Substitutions in a minibinder against a STAS domain protein

The target is a STAS domain-containing protein from Candidatus Marinimicrobia.

Target sequence: MDFFSRFYGDTLIFKPKNVLLDDLGTLRFKRELMMALGKGEIKTIIINLSTVKMQDSTGLGALLFARRYTLGKEGECVLVFPPPKVMNQLKQSKLTGSFRIIDKDEEYQALKKELEESLNIPEPLEEEEELEELEEEEDNGQGKLIYNGITEPAVPNDDDFTFEE

Starting binder sequence: SEEEAREKANKKLLKMIKFLQRNFDKMSNKQRIKRIDRMAKHVAKYGATDKLMDMVLELMDKVYQ

Predicted complex (target, then binder):
Amino acid sequence: MDFFSRFYGDTLIFKPKNVLLDDLGTLRFKRELMMALGKGEIKTIIINLSTVKMQDSTGLGALLFARRYTLGKEGECVLVFPPPKVMNQLKQSKLTGSFRIIDKDEEYQALKKELEESLNIPEPLEEEEELEELEEEEDNGQGKLIYNGITEPAVPNDDDFTFEE
Amino acid sequence: SEEEAREKANKKLLKMIKFLQRNFDKMSNKQRIKRIDRMAKHVAKYGATDKLMDMVLELMDKVYQ
Repeated sequence: MDFFSRFYGDTLIFKPKNVLLDDLGTLRFKRELMMALGKGEIKTIIINLSTVKMQDSTGLGALLFARRYTLGKEGECVLVFPPPKVMNQLKQSKLTGSFRIIDKDEEYQALKKELEESLNIPEPLEEEEELEELEEEEDNGQGKLIYNGITEPAVPNDDDFTFEE
Repeated sequence: SEEEAREKANKKLLKMIKFLQRNFDKMSNKQRIKRIDRMAKHVAKYGATDKLMDMVLELMDKVYQ
């Protein structure tokens, strides 16, 4: 397994393990991240880069992909332990200010503790049975597939669409 | 079987992709994001071929500018 994911509410910790972010690695990163994002309602992405390798600026596309997602969700993208070559690529592309960067273990552990406290720490979870009663299958399946489009009249520039949201 | 279930899931995803592609200019960015999120959930739940995942990624790159 080359990518690890851990979920803390609307925050995803995503860790590529010994991944080279060349063309193929960047595509694999994006695919795995997309799959992880689909498992939750994520606004903030923390990327642990400690074992990531980068030979040129190609891998920055993976990081920018994650950042753009978090901006669209009004969250943030945090880079943790970027190795010197990744940091150099960020600097050369003038992107260090585009991310929150953590390179100290005590700061990272404090962040993780804060995430754990914001979830379920005020009260021990009443076990998993309360979550089992949520009946969440309806969320993704929704029963009816409005996406089919075929059953919806395609009303082009009419009143049904308010593009001014 | 399993193969039929995978094929059905892939066909459904392709329909979702084509709908967003055909109606892209008629949608607000909020509506586009909602559709993309449904596609990501579909991929996470059912999987997808590499080609279909790449098509969703291309749409995500276009929407999350």

Every structure described here, and every gain or loss in binding, is a computational estimate rather than a measurement.

1. The first round makes Lys30Ser/Ile33Phe/Asp37Ser/Lys41Ile in binder helix 2. Asp37 and Lys41 form salt bridges with the target's Lys73 and Glu41, respectively; Ile33 grazes target Lys73, and binder Lys30 has no stable partner. The variant is predicted to bind far more weakly and cannot be placed reliably. Removing both charge pairs may be responsible. The starting sequence remains the working design.

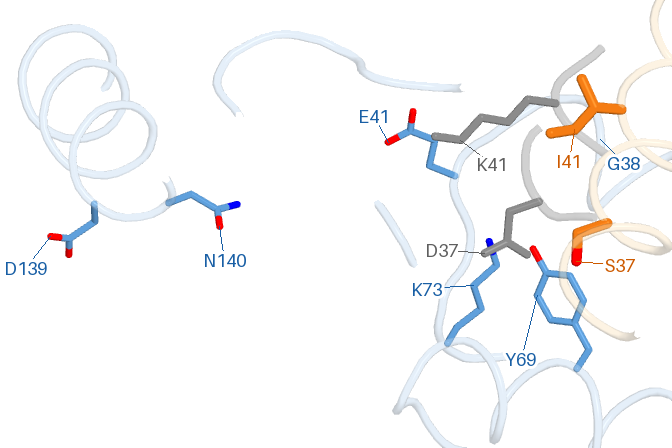
Lys41Ile and Asp37Ser near target Gly38, Glu41 and Lys73, with old side chains gray, new ones orange and target residues blue. The close-ups each come from a single predicted structure, whose polar contacts are dashed; only those that persist from model to model count as bonds in the text.

2. Val43Leu/Leu57Asp alters a valine resting on target Met35 and a helix 3 leucine lying against target Lys30, Arg31, Met34 and Phe65. The pair is expected to hurt badly and is dropped. No dependable binding mode emerges, plausibly because aspartate brings a charge against the nonpolar methionine and phenylalanine.

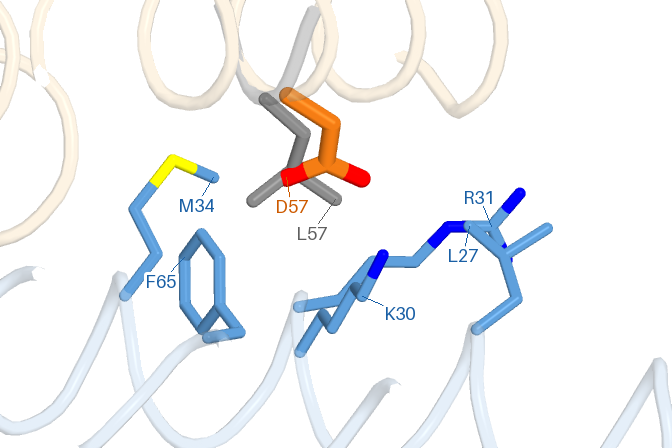
Leu57Asp among target Lys30, Arg31, Met34 and Phe65.

3. Lys8Arg/Met39Leu changes residues in helices 1 and 2 that make no lasting contact with the target. This variant is predicted to bind more tightly and becomes the working design. The binder repositions, but neither new residue gains a steady partner, so the contacts leave the improvement unexplained.

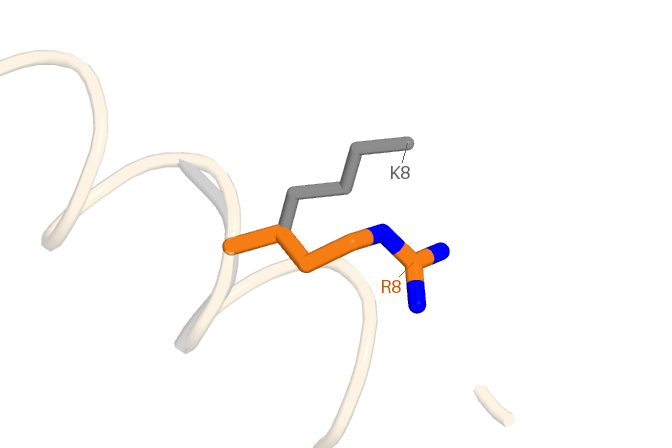
Lys8Arg, with no target residue close enough to draw.

4. In Phe19Met/Gln31Trp/Met60Val, only Met60 starts at the interface, where it meets target Met34 and Phe65 from helix 3. Much weaker binding is predicted, with no credible placement, and the set is discarded. Valine may be too short to cover that hydrophobic patch, though the other substitutions could contribute.

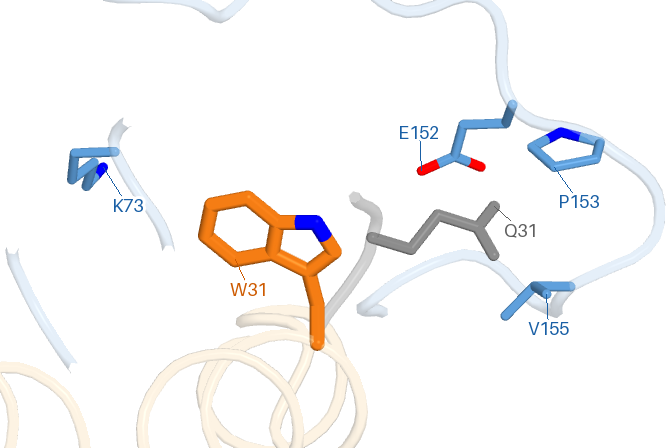
Gln31Trp near target Lys73, Glu152 and Pro153.

5. Next comes Ala5Leu/Asp37His/Ala40Met/Val56Ile. Ala5 is free of the target, Asp37 pairs with target Lys73, Ala40 brushes target Met34 and Gly38, and Val56 rests on that same methionine. The combination is expected to help and is carried forward. Met40 now reaches target Leu37, Gly38 and Tyr69, while Ile56 keeps the methionine contact. His37 gives up its predecessor's salt bridge, and Asp61 loses one to target Lys30 as the binder shifts. Added nonpolar burial probably outweighs these losses, although no single substitution can be credited.

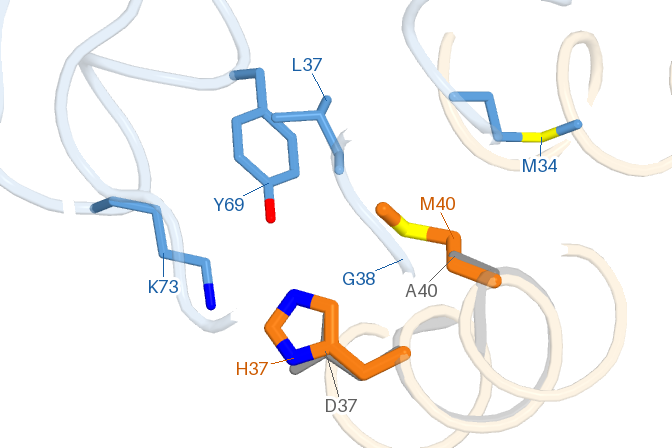
Ala40Met and Asp37His beside target Met34, Leu37, Gly38, Tyr69 and Lys73.

6. Lys18His/Arg35Trp/Asp54Val replaces a lysine skimming target Glu165, an unpartnered arginine, and a helix 3 aspartate that touches target Leu27 and pairs with target Arg31. The prediction is for far weaker binding, so the working design stands. Trp35 only grazes target Leu145. Val54 cannot form the salt bridge, and binder Asp50 and Leu57 also stop packing against that arginine, suggesting a loosened helix 3.

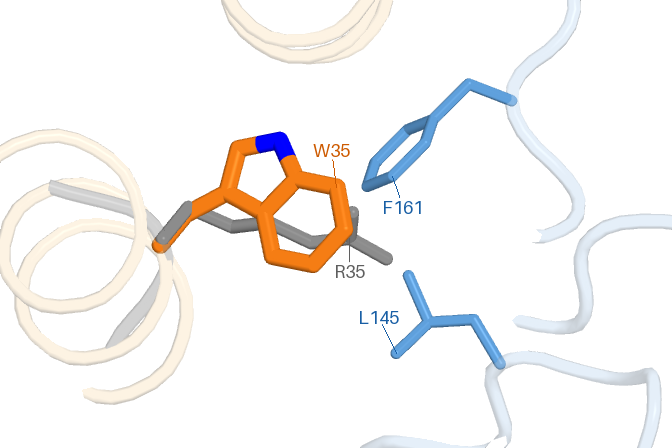
Arg35Trp near target Leu145 and Phe161.

7. Leu5Glu/Lys18Arg/Phe19Tyr lies entirely in helix 1. Leu5 has no steady partner, while Lys18 and Phe19 lightly touch Glu165 and Val155 in the target's C-terminal tail. These substitutions are expected to hurt greatly and are not kept. Tyr19 gains hydrogen bonds to the backbone of target Val155 and Asn157, but Asp54 leaves target Leu27 and Asp61 loses its bridge to target Arg68. The tail contacts may come at the expense of helix 3.

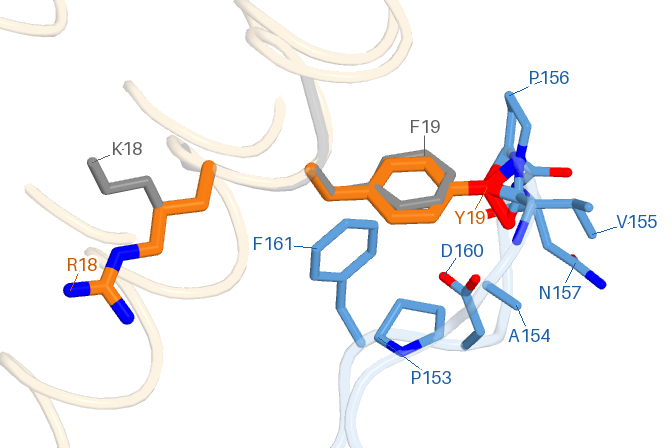
Phe19Tyr and Lys18Arg alongside target Val155, Pro156 and Asn157.

8. Met40Pro/Tyr64Phe changes the methionine covering target Leu37, Gly38 and Tyr69, and a terminal-loop tyrosine that lies on target Arg68 and Tyr69 and hydrogen-bonds to the arginine through its backbone. Predicted binding is much weaker, and the pair is rejected. Pro40 reaches only target Met34 and probably distorts helix 2. Phe64 keeps the packing but loses the hydrogen bond, presumably through repositioning, since that bond did not use the hydroxyl.

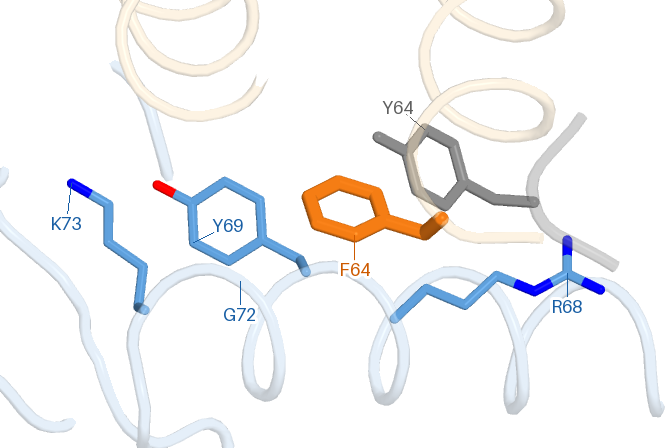
Tyr64Phe against target Arg68 and Tyr69.

9. With Lys18Pro/Met53Gln, the residues replaced are the lysine grazing target Glu165 and a helix 3 methionine nestled against target Arg31, Met34 and Met35. The variant is predicted to bind far more weakly, lacks a reliable bound structure and is set aside. Proline could disrupt helix 1, and glutamine is more polar than methionine; this round cannot separate the two.

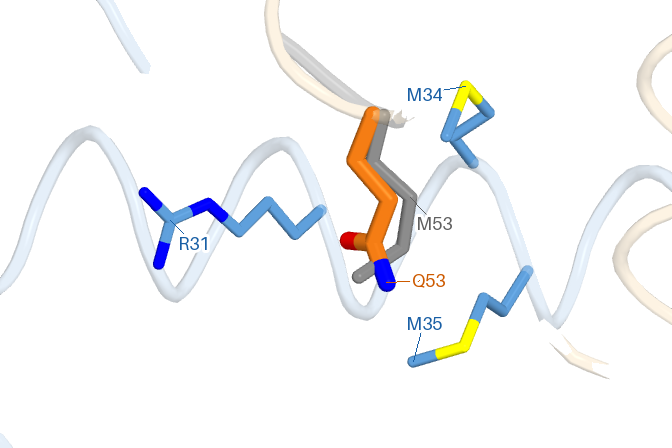
Met53Gln beside target Arg31, Met34 and Met35.

10. Leu5Val/Met16Ile/Leu57Tyr changes two helix 1 residues that currently have no steady partners, plus the leucine set among target Lys30, Arg31, Met34 and Phe65. It is expected to hurt severely and goes no further. The complex is too uncertain to read, but tyrosine may be too bulky for the leucine's space.

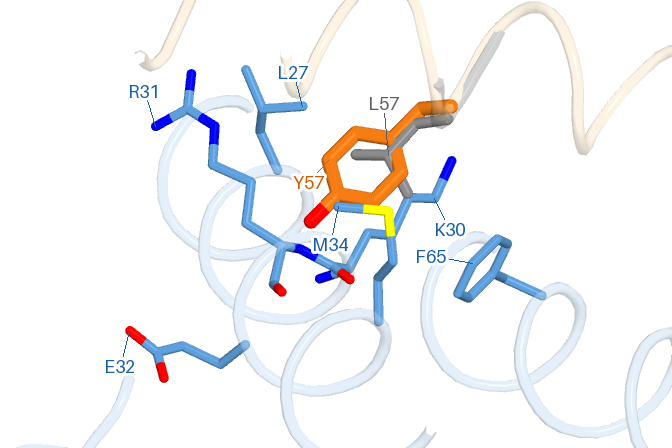
Leu57Tyr among target Lys30, Arg31, Met34 and Phe65.

11. Val43Ala/Met53Gln/Leu57Ile revisits three residues that together cover target Lys30, Arg31, Met34, Met35 and Phe65. Tighter binding is predicted, and this becomes the working design. Ala43 retains only a light touch on target Met35, Gln53 keeps all of methionine's partners, and Ile57 keeps all but target Met34. The binder shifts, bringing Leu5 and Ala9 onto target Phe163, with Leu5 also reaching target Glu165. Smaller side chains may allow this new seating. Glutamine's acceptance here points to proline as the likelier problem in round 9.

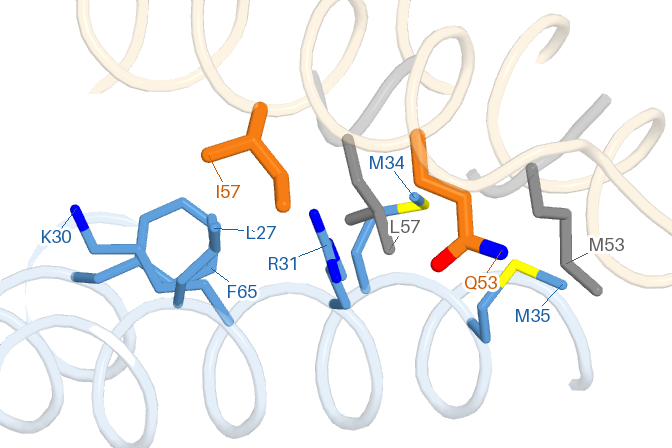
Leu57Ile and Met53Gln facing target Lys30, Arg31, Met34, Met35 and Phe65.

12. Ala9Tyr/Arg35Pro/Lys41His/Asp50Glu involves an alanine on target Phe163, an arginine brushing target Asn157, and the salt bridges from binder Lys41 to target Glu41 and from Asp50 to target Arg31. The set is expected to hurt considerably and is dropped. Glu50 preserves its bridge, whereas His41 instead hydrogen-bonds to the backbone of target Gly38. Tyr9 has no partner, and several other tail contacts vanish. Crowding at position 9 and proline in helix 2 are both plausible causes.

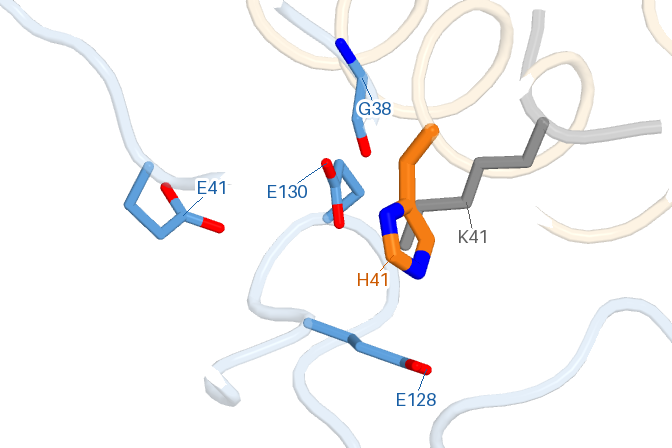
Lys41His near target Gly38 and Glu41.

13. In Ala9His/Lys12Arg/Phe19Trp/Lys45Phe, every original residue meets the target's tail: Ala9 and Lys12 at Phe163, Phe19 at Pro153, and Lys45 through a salt bridge to Glu165. The variant is predicted to bind much more weakly and is not adopted. His9 and Phe45 lose contact, Arg12 moves to target Val155, and Trp19 merely skims target Ile146. The larger side chains seem to displace the tail.

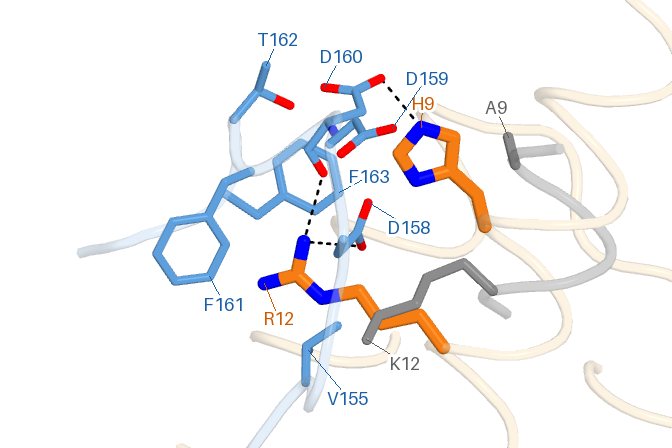
Lys12Arg and Ala9His near target Val155, Phe161 and Phe163.

14. Phe19Arg/Ala43Ile/Lys45Ile replaces residues touching target Pro153, Met35 and Glu165, respectively. A large drop in predicted binding leaves the working design unchanged. No trustworthy complex results; likely reasons include the lost ring and charge pair, and renewed bulk at position 43.

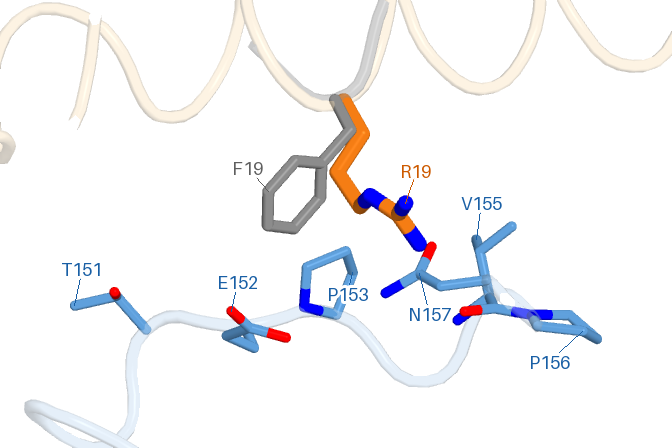
Phe19Arg near target Glu152, Pro153 and Val155.

15. Leu5Phe/Lys45Arg/Asp54Gly/Asp61Ile changes two binder residues on the tail and two helix 3 aspartates. Asp54 pairs with target Arg31, and Asp61 now pairs with both target Lys30 and Arg68. The substitutions are expected to hurt substantially and are discarded. Ile61 finds target Phe65, but the other three have no stable partners, even though Arg45 keeps its charge. A nonpolar contact apparently cannot offset the lost salt bridges and tail packing.

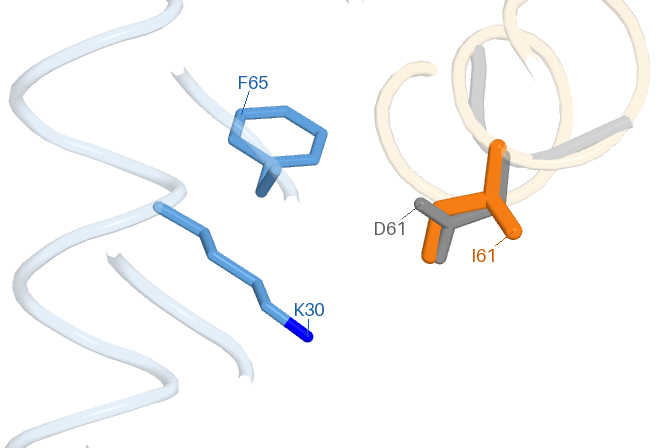
Asp61Ile beside target Lys30 and Phe65.

16. Arg8Ser/Met60Trp exchanges an arginine grazing target Phe163 and the methionine lying on target Met34, Phe65 and Tyr69. Binding is predicted to be weaker, though less drastically than in the preceding round, and the pair is not kept. Trp60 retains the aromatic partners but loses Met34, while binder Leu5 and Ala9 leave the tail. The rigid indole may fit less well than flexible methionine, or the missing arginine may matter.

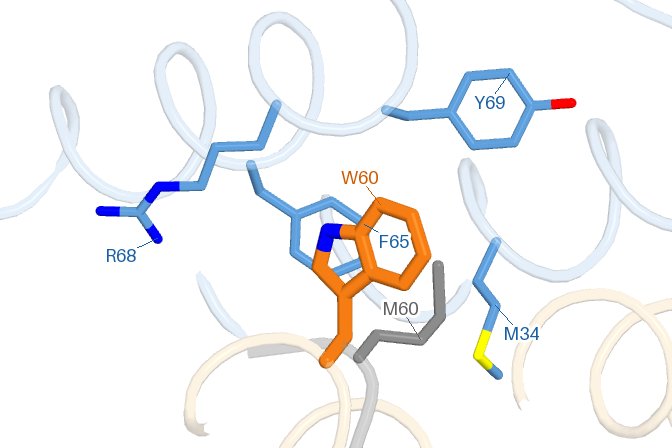
Met60Trp against target Met34, Phe65 and Tyr69.

17. Phe19Met/Asn23Glu/Arg35Ala/His37Asn alters the ring on target Pro153 and three residues with only glancing contacts, to target Pro153, Asn157, Tyr69 and Lys73. The set is expected to hurt greatly, and the working design stays. The binder has no convincing placement, a loss that such modest contacts do not readily explain.

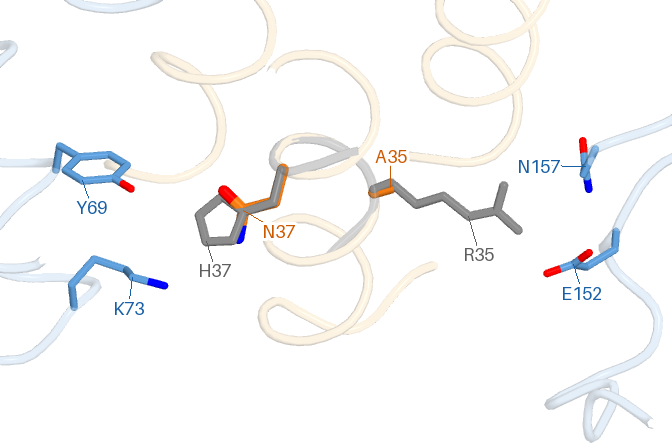
His37Asn and Arg35Ala near target Tyr69, Lys73 and Asn157.

18. For Phe19Glu/Gln53Ile/Ile56Leu, the old partners are target Pro153 for Phe19, target Arg31, Met34 and Met35 for Gln53, and target Met34 for Ile56. Far weaker binding is predicted, so the variant is rejected. Ile53 keeps its contacts, but Leu56 hardly reaches the methionine. Glu19 is unpartnered, and binder Leu5 and Lys45 release the tail, perhaps because the added negative charge repels this acidic segment.

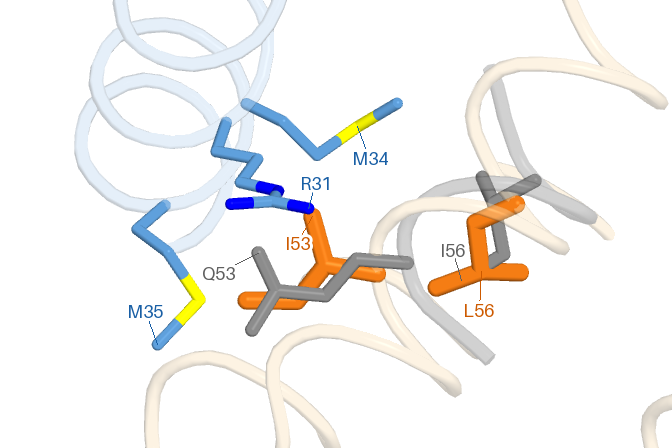
Gln53Ile and Ile56Leu facing target Arg31, Met34 and Met35.

19. Lys26Arg/Met40Gly/Ala43Ser/Tyr46Phe changes light contacts with target Thr151 and Met35, a tyrosine on target Phe163, and the methionine now spanning target Met34, Leu37 and Gly38. The combination is expected to hurt badly and is dropped. No reliable complex is obtained. Glycine is the leading suspect, since it removes the methionine's packing and tends to destabilize helices.

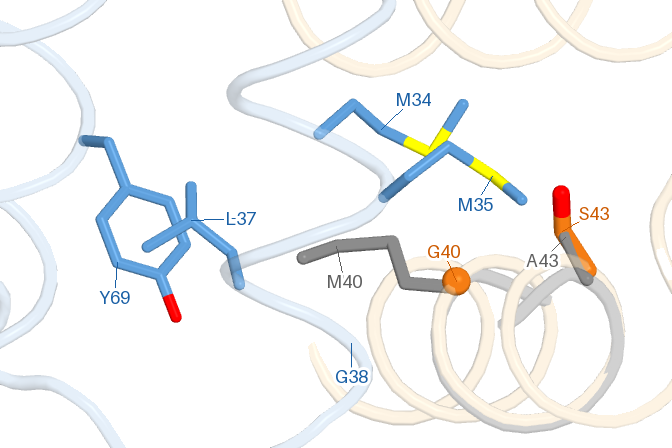
Met40Gly and Ala43Ser near target Met34, Met35, Leu37 and Gly38.

The best design is that of round 11, which carries Ala5Leu/Lys8Arg/Asp37His/Met39Leu/Ala40Met/Val43Ala/Met53Gln/Val56Ile/Leu57Ile. It is predicted to bind far more tightly than the starting binder, with a confidently modelled interface.

Final binder sequence: SEEELRERANKKLLKMIKFLQRNFDKMSNKQRIKRIHRLMKHAAKYGATDKLQDMIIELMDKVYQ

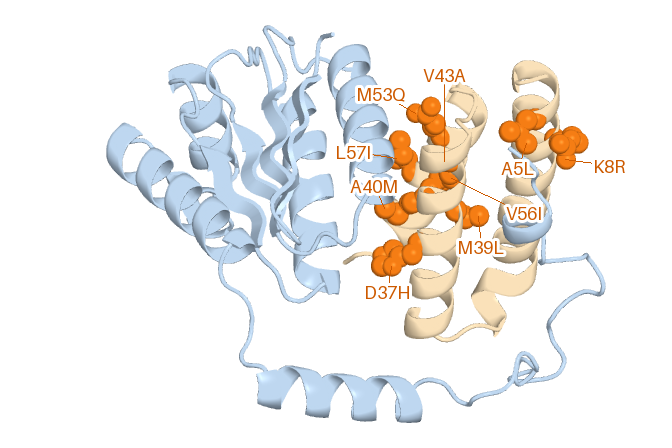
The whole final complex, with the target pale blue, the binder pale orange and side chains that differ from the start as orange spheres.

The predictions favor medium-sized nonpolar side chains over the target's helical patch around Met34, Leu37, Gly38, Phe65 and Tyr69. The binder supplies Met40, Ile56, Ile57 and Met60, with Tyr64 against target Arg68 and Tyr69. Position 53 accommodates methionine or glutamine, and position 43 fares best as alanine. Around this core, the predictions favor complementary charges: binder Asp50 and Asp54 for target Arg31, Asp61 for target Lys30 and Arg68, and Lys41 for target Glu41. The salt bridge from binder position 37 appears dispensable.

The target's tail offers a second modelled surface, although a segment this acidic may be mobile. Binder Leu5, Ala9, Lys12, His42 and Tyr46 gather around its Phe163, while binder Phe19 covers its Pro153 and Lys45 pairs with its Glu165.

The predictions disfavor proline within the binder's helices, loss of the helix 3 aspartates, a charged or aromatic residue at 57, added bulk at 9 or 43, and replacement of Phe19, Met40, Lys45 or Met60. Because every round combines substitutions, each of these preferences remains an inference.